The target was a type II toxin-antitoxin system PemK/MazF family toxin from Treponema primitia.

Target sequence: MKPFDIFVAYISWKTGGKRRPVLMISTGDNNGPTASAAYGFGITTQYANKSETIKAKYYKIVDWKLAGLEKQSYVDTVRLLKLPPDVVSKAKPIGKLTQEDIEFLIAFLEK

Starting minibinder sequence: MSEATRILVARLRMVVKEGGTPEVHRTVSEGAFIYSKLRIEELMAEIAKHPGDPTYEDSMAELREALEDVEAEEQ

Here is the predicted structure of the unmutated complex.
């Protein structure tokens, strides 16, 4: 599992959960003196129904088909999702962001 | 832009350029709580300026739930 790989994970909230694509951001460090978890951004197709304020934090993926996604998708940068170690260790990537999308995402975060 | 976001961006540029070491990834992970908390709080403050917006209640509820999850993950 490498940074900017995309994999499907079960994302659970207190009201339930759903399998969603996740963009790997940090693989963490389980071997240091203090363990640190892996984190990723959620990927979603649910854009049009959000307020403009929230939409401003959704990065529109340019090369979503090359990344392994089935339709126009967005990186939700509102928060980083904590990823359990067993989820990360068992995950099989469905794709990865293109280099162009990686660089655009990073520039988007600077806005 | 918050300092937590600047740190995240700087670390991601190192990952892109050099592949990222375990130390770089640990640093990103250690900053994740502050990044998420500040971003959610900034969005809540911005939404609060528009209480008549038809998405107001849904947006605030979504952000409050996200903040609860972020704080629970920090435990």
């Amino acid at each position: 599992m490498k940074p900017f790989d995309i994999f499907v994970a079960y994302i659970s909230w207190k009201t339930g959960g759903k399998r969603r694509p996740v963009l790997m951001i940090s693989t963490g460090d389980n071997n240091g003196p203090t363990a640190s978890a892996a984190y990723g951004f959620g990927i979603t197709t649910q854009y049009a129904n959000k307020s403009e304020t929230i939409k401003a934090k959704y990065y529109k993926i340019v090369d979503w088909k090359l990344a392994g996604l089935e339709k126009q998708s967005y990186v939700d940068t509102v928060r980083l999702l904590k990823l359990p170690p067993d989820v990360v260790s068992k995950a099989k990537p469905i794709g990865k962001l293109t280099q162009e999308d990686i660089e655009f995402l990073i520039a988007f975060l600077e806005k | 832009m918050s300092e937590a976001t600047r740190i995240l961006v700087a670390r991601l540029r190192m990952v892109v350029k050099e592949g990222g070491t375990p130390e770089v990834h640990r640093t990103v992970s250690e900053g994740a709580f502050i990044y998420s908390k500040l971003r959610i709080e900034e969005l809540m403050a911005e939404i609060a300026k528009h209480p008549g917006d038809p998405t107001y209640e849904d947006s605030m509820a979504e952000l409050r739930e996200a903040l609860e999850d972020v704080e629970a993950e920090e435990q």

All structures and outcomes here came from computational prediction, not from an assay.

The first step made the binder mutations E41Q and H50Q. Predicted affinity was essentially unchanged, and the starting design was retained. Gln50, in a loop, gained a hydrogen bond to target Thr53, while position 41 in helix 2 had no lasting target contact before or after. A salt bridge between binder Glu68 and target Lys14 disappeared, possibly offsetting the gain.

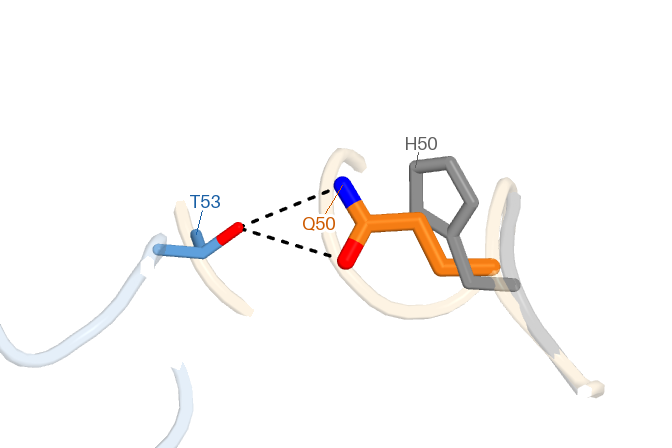
H50Q beside target Thr53, with the old side chain in gray, the new one in orange and the target residue in blue. Dashes in these pictures mark polar contacts in a single prediction; only those that persist from model to model count as bonds in the text.

R13E, R26M and E62D together gave far lower predicted affinity and were discarded. Arg13 in binder helix 1 had formed a salt bridge with target Glu110, and glutamate turned that pairing into a probable repulsion. Met26 gave up the arginine's contact with target Asp29, whereas Asp62 preserved a salt bridge to target Lys50. The charge reversal was a plausible cause, though it was not tested alone.

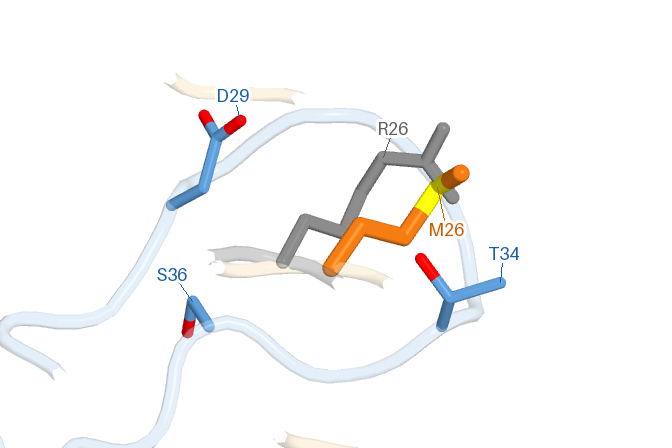
R26M with target Asp29, Thr34 and Ser36.

With F33H and A66S, predicted affinity was higher, and this variant became the best design so far. Neither phenylalanine nor histidine at position 33 engaged the target steadily, and position 66 in helix 3 only grazed target Arg79 in both versions. The contacts did not explain the improvement.

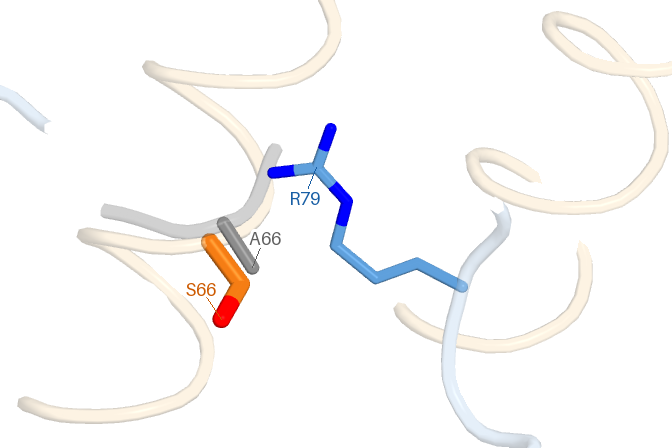
A66S with target Arg79.

The next step added R11I, E41Q and A72E. Predicted affinity was again higher, and all three joined the best design so far. Ile11 only brushed target Ile25, and the other two made no stable contact. Around Ile11, however, helix 1 packed differently: binder Leu8 gained target Phe41 and Leu109, and binder Leu12 gained target Ile25, while binder Val9 and His25 lost some contacts. Better burial of the leucines against this nonpolar patch may have helped, but no single mutation could be credited.

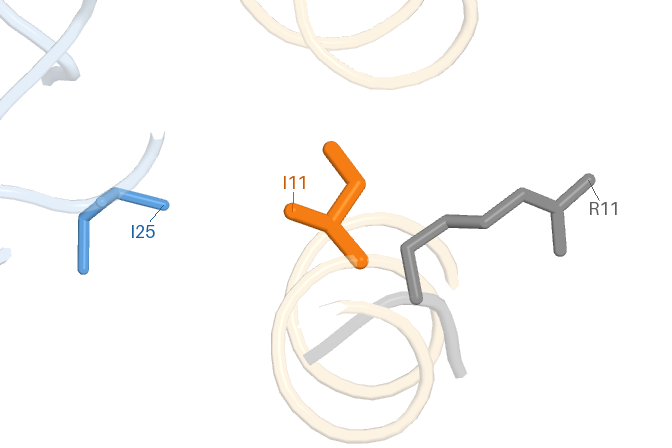
R11I with target Ile25.

Predicted affinity was lower after R13D and E73Q, so neither was kept. Asp13 lost both the arginine's packing against target Ile106 and its salt bridge to target Glu110. In helix 3, Gln73 still rested against target Lys82, but without the backbone hydrogen bond to it or the salt bridge to target Arg79. The loss of a charge pair at each end of the binder chain probably contributed.

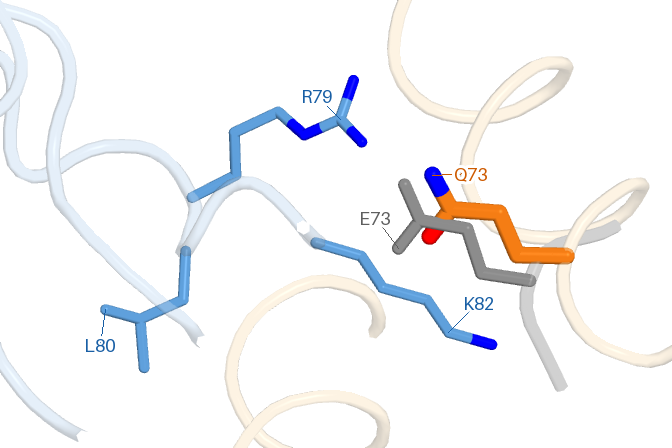
E73Q with target Arg79, Leu80 and Lys82.

Y35W and V70W made predicted affinity far lower and were rejected. Binder Tyr35 had hydrogen-bonded to the backbone of target Thr77; tryptophan lost that bond while reaching target Phe41. Position 70 shifted from target Arg79 to target Tyr39 and Leu80. Meanwhile, binder Ala32 and Ser36 lost their hold on target Leu80, including a hydrogen bond from the serine to its backbone. The two large rings may have crowded these small helix 2 residues away from the surface.

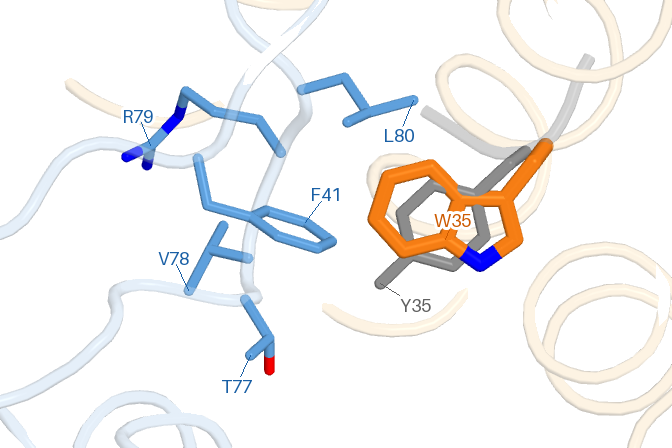
Y35W with target Phe41, Thr77, Val78, Arg79 and Leu80.

A step combining T5L, V70E and E73W also gave far lower predicted affinity and was set aside. Position 5 remained at the fringe of target Leu109. Trp73 lay against target Lys82 but lost the glutamate's backbone hydrogen bond there and its salt bridge to target Arg79. Glu70 formed its own bridge to that arginine, which suggested that supplying the charge from a neighboring helical turn was not enough to compensate.

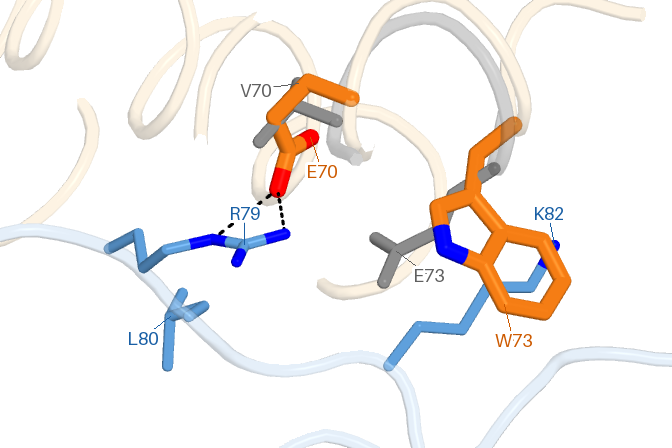
E73W and V70E with target Arg79, Leu80 and Lys82.

For R13M, L43Y and E65Y, predicted affinity was far lower, leaving the best design so far in place. Uncharged Met13 could not form a salt bridge with target Glu110. Tyr43 kept the leucine's contacts with target Lys57 and Val78 but lost target Thr53, perhaps because the long, flat ring fitted less well. Tyr65 exchanged a hydrogen bond to the backbone of target Lys14 for packing against target Thr15. Any of these losses could have mattered.

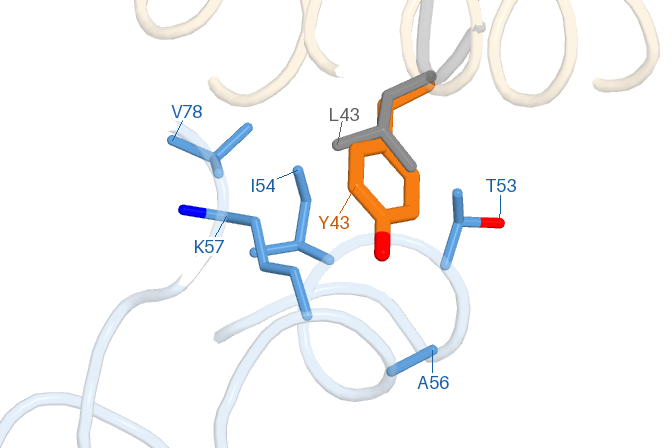
L43Y with target Thr53, Ile54, Lys57 and Val78.

I47L and S59K resulted in much lower predicted affinity and were dropped. Binder Ile47 had covered target Thr53 and Ile54, whereas leucine, branched differently, only skimmed the threonine. Binder Ser59 had hydrogen-bonded to target Ser51 and touched target Ile54; lysine did neither and brought a positive charge near target Lys50. Binder Thr55, Tyr56 and Glu62 also lost contacts with this target loop, suggesting a wider loosening of helix 3.

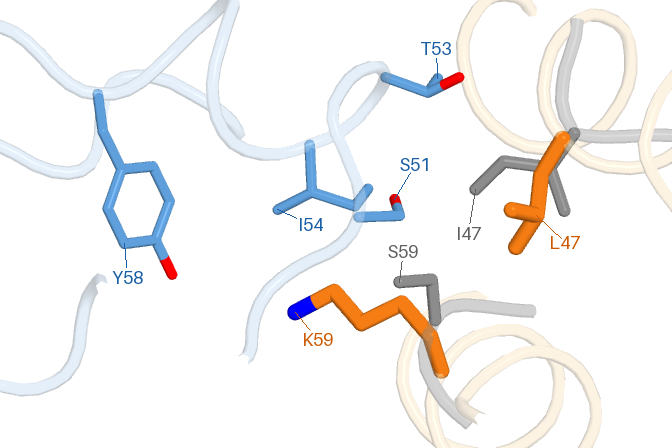
S59K and I47L with target Ser51, Thr53, Ile54 and Tyr58.

Next came L8Q, S59D and E73H, with far lower predicted affinity; none was retained. Gln8 still met target Phe41 and Leu109, but placed a polar amide against nonpolar side chains, probably at a cost in lost hydration. Asp59 kept the hydrogen bond to target Ser51 while losing target Ile54. His73 preserved the contacts with target Lys82 but not the salt bridge to target Arg79.

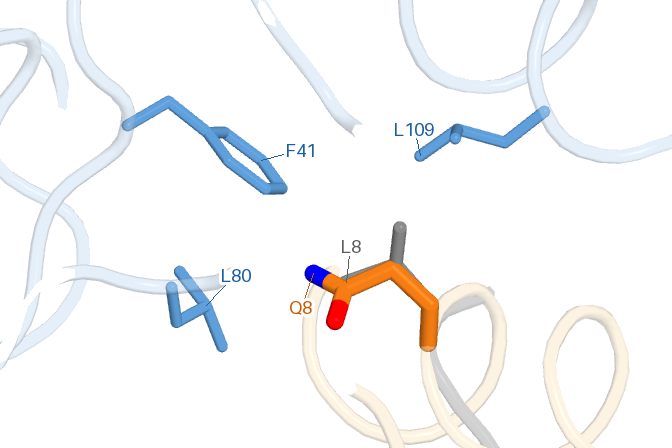
L8Q with target Phe41, Leu80 and Leu109.

S29A, R39M and Q41R left predicted affinity about the same and were not adopted. Met39 lay against target Lys57 and Val78 as arginine had, so relieving the like-charge encounter with that lysine brought no evident benefit in this combination. Ala29 traded contact with target Ser36 for a glancing approach to target Tyr39, and Arg41 found no steady partner.

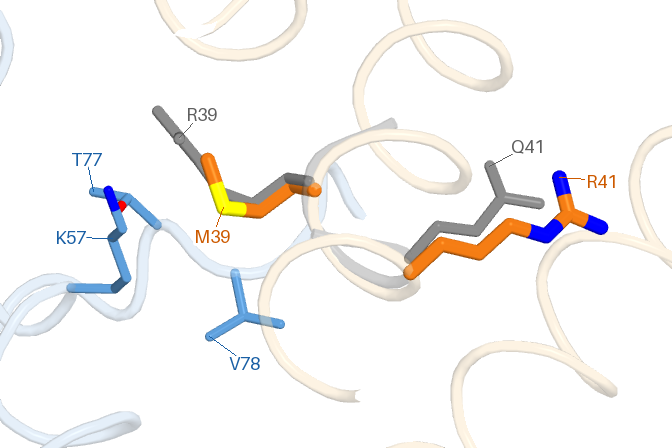
R39M and Q41R with target Lys57, Thr77 and Val78.

Predicted affinity held level with E62K and V70L, and the best design so far stood. Leu70 leaned on target Arg79 just as valine had. Lys62 replaced a salt bridge to target Lys50 with a pair of like charges. That bridge therefore seemed dispensable, perhaps because flexible lysines can spread their charges into the solvent.

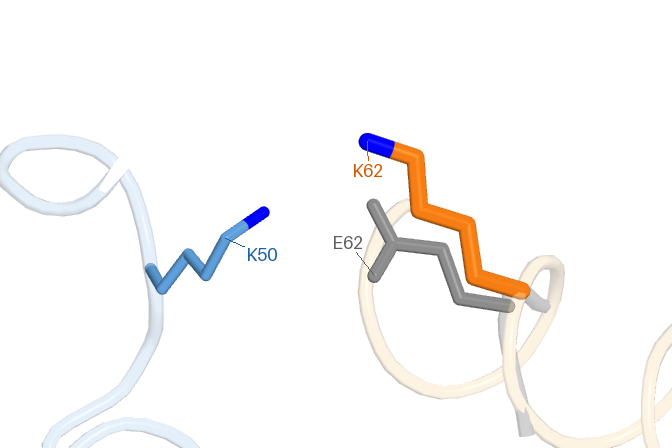
E62K with target Lys50.

The combination of R39Q, I47V and L63N had far lower predicted affinity and was abandoned. Gln39 maintained its packing and added a hydrogen bond to the backbone of target Thr77. However, the shorter Val47 no longer reached target Ile54, and polar Asn63 only grazed it where leucine had packed. Uncovering this hydrophobic side chain from two directions was a plausible explanation, although binder Leu43, Val70 and Glu73 lost contacts too.

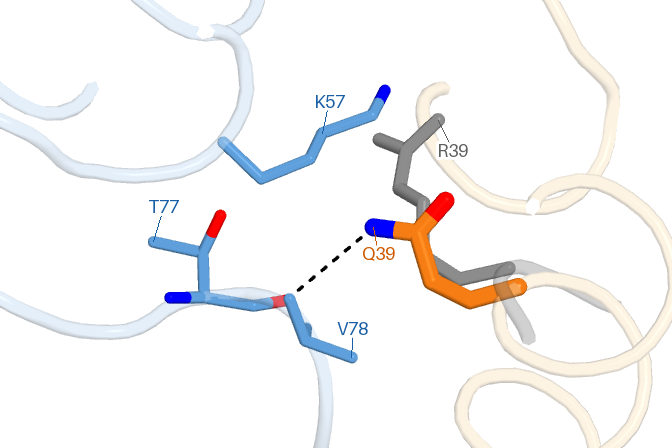
R39Q with target Lys57, Thr77 and Val78.

After L12P and D69E, predicted affinity was far lower, and both were rejected. No reliable binding arrangement emerged, so the new contacts were unknown. Binder Leu12 had nestled against target Ile25 and Ile106, and binder Asp69 had paired with target Arg79. Proline, which lacks the backbone amide hydrogen that a helix relies on, seemed a likelier cause than the exchange of one acid for another.

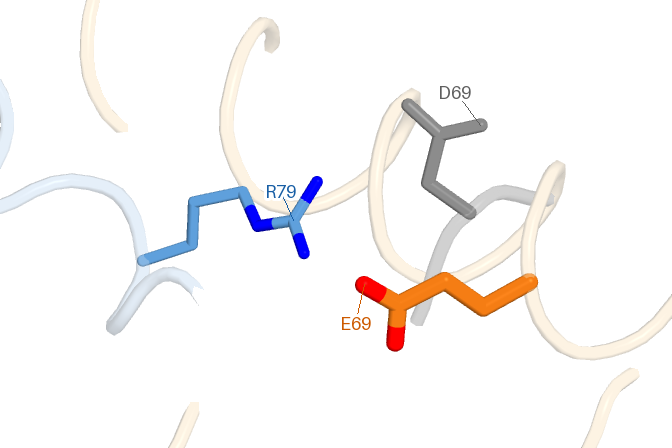
D69E with target Arg79, the variant superimposed on the earlier design's pose.

A10N, M14L and I47V made no appreciable difference to predicted affinity and were not carried forward. Positions 10 and 14 in helix 1 had no regular target partners in either form. Val47 again kept target Thr53 and lost target Ile54. Its tolerance here suggested that the earlier decline with I47V had depended on L63N, R39Q or the combination.

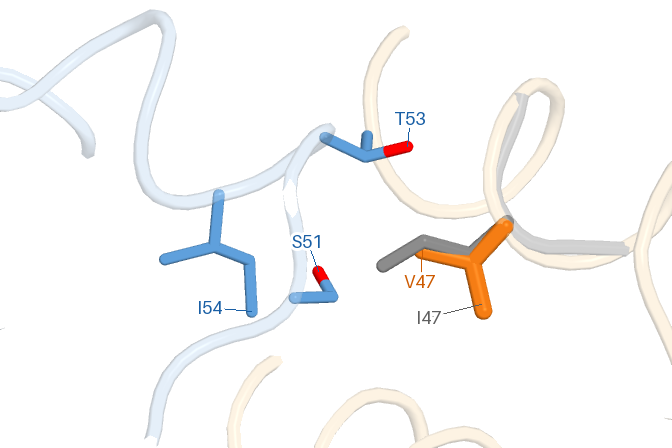
I47V with target Ser51, Thr53 and Ile54.

Pairing L8D with E46Q gave far lower predicted affinity, and the variant was discarded. It could not be placed on the target with confidence. Binder Leu8 had rested on target Phe41 and Leu109, and binder Glu46 on target Thr53. The cost of burying a carboxylate in a nonpolar patch was the likelier explanation, consistent with the decline in the step containing L8Q.

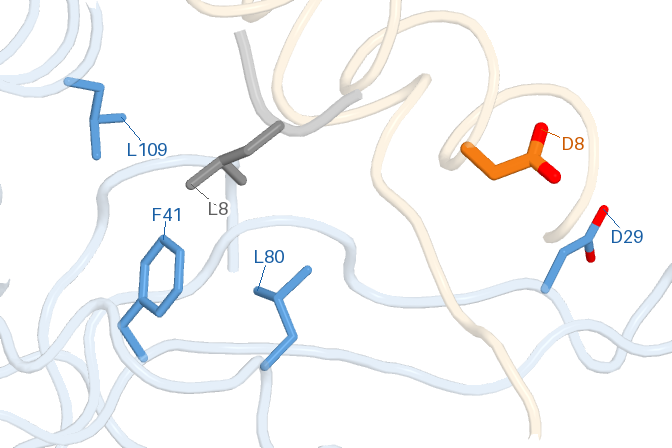
L8D with target Asp29, Phe41, Leu80 and Leu109, the variant overlaid on the earlier design's pose.

With I47M and Y56F, predicted affinity was similar to that of the best design so far, which was retained. Met47 touched target Ser51 and Thr53 but not target Ile54, while Phe56 lost the tyrosine's contact with that serine. Binder Ser59 and Leu63 also drew away from target Ile54. Losing contact with this isoleucine was thus not always costly, and could not alone account for the earlier declines.

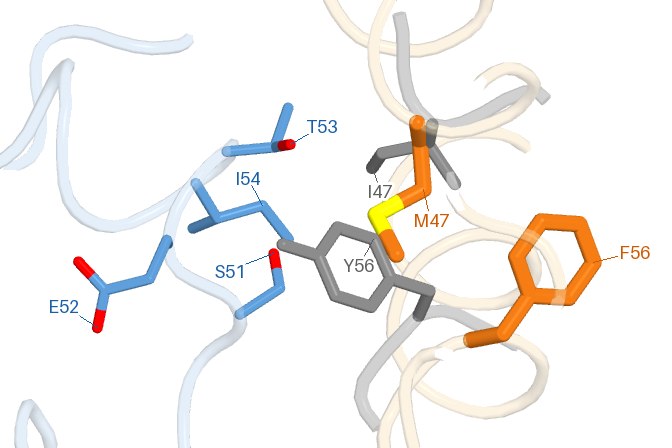
I47M and Y56F with target Ser51, Glu52, Thr53 and Ile54.

H25N, Y35F and E62W left predicted affinity roughly unchanged and were not taken up. Asn25 reproduced the histidine's hydrogen bonds to target Ser26 and the backbone of target Gly28. Phe35 lost the bond to target Thr77 but lay along target Val78, Arg79 and Leu80. Trp62 replaced a salt bridge with packing against target Lys50, Ile54 and Val78. Either the lost polar interactions mattered little, or the new contacts compensated for them.

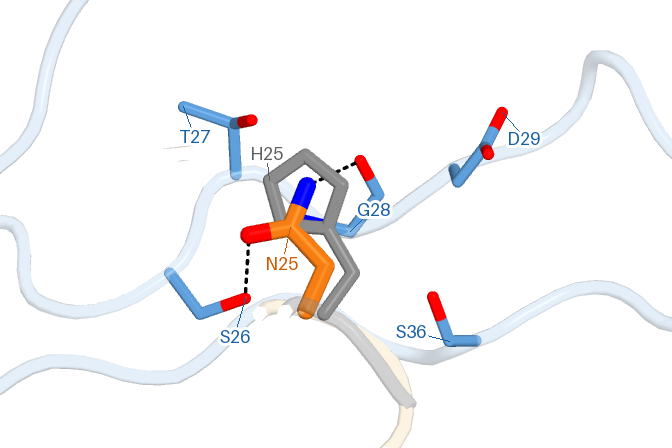
H25N with target Ser26, Thr27, Gly28 and Asp29.

Predicted affinity was lower with G19E and I47L, and neither was kept. Binder Gly19, in a loop, had brushed target Pro3, whereas glutamate made no lasting contact. Leu47 held target Thr53 but not target Ile54. Helix 1 also shifted its contacts, with binder Leu12 leaving target Ile106 and binder Arg13 losing its bridge to target Glu110. Both steps containing I47L fared poorly, but neither separated it from its companion mutation.

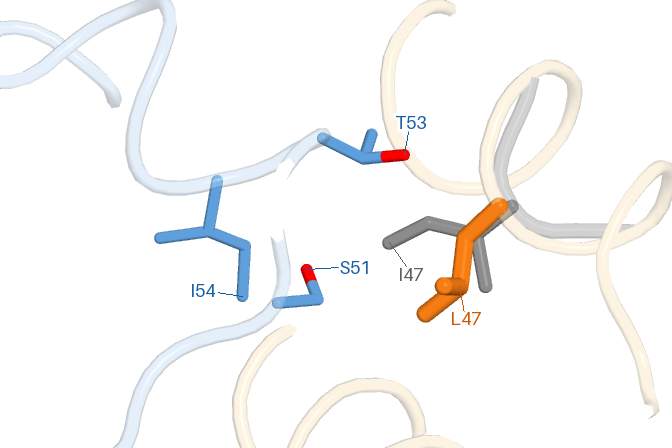
I47L with target Ser51, Thr53 and Ile54.

The best design overall came from the fourth step. It carried R11I, F33H, E41Q, A66S and A72E, and had a confidently modelled interface and higher predicted affinity than the start.

Final sequence: MSEATRILVAILRMVVKEGGTPEVHRTVSEGAHIYSKLRIQELMAEIAKHPGDPTYEDSMAELRESLEDVEEEEQ

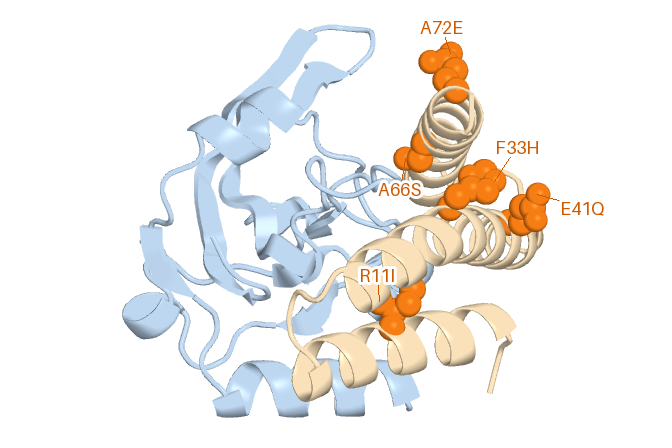
The whole final complex, with the target in pale blue, the binder in pale orange and the side chains that differ from the start as orange spheres.

The predictions favored preserving the main contact residues, since the gains came from mutations at or beyond the edge of the interface. Mutations were always tested in groups, so individual preferences remained inferences. In binder helix 1, the favored pattern was nonpolar Leu8 and Leu12 against target Ile25, Phe41, Ile106 and Leu109, with positive Arg13 opposite target Glu110. In helix 2, it was a hydrogen-bonding residue at 25, small Ala32 and Ser36 beside target Leu80, tyrosine or phenylalanine at 35, and Leu43 with isoleucine, valine or methionine at 47 near target Thr53. In helix 3, it was small, polar Ser59 at target Ser51, nonpolar Leu63, and acidic Glu73 opposite target Arg79, while position 62 accepted varied chemistry. The predictions argued against polar residues or proline on the hydrophobic face of helix 1, removing the charges at 13 or 73, paired tryptophans at 35 and 70, leucine at 47, and a charge of either sign at 59.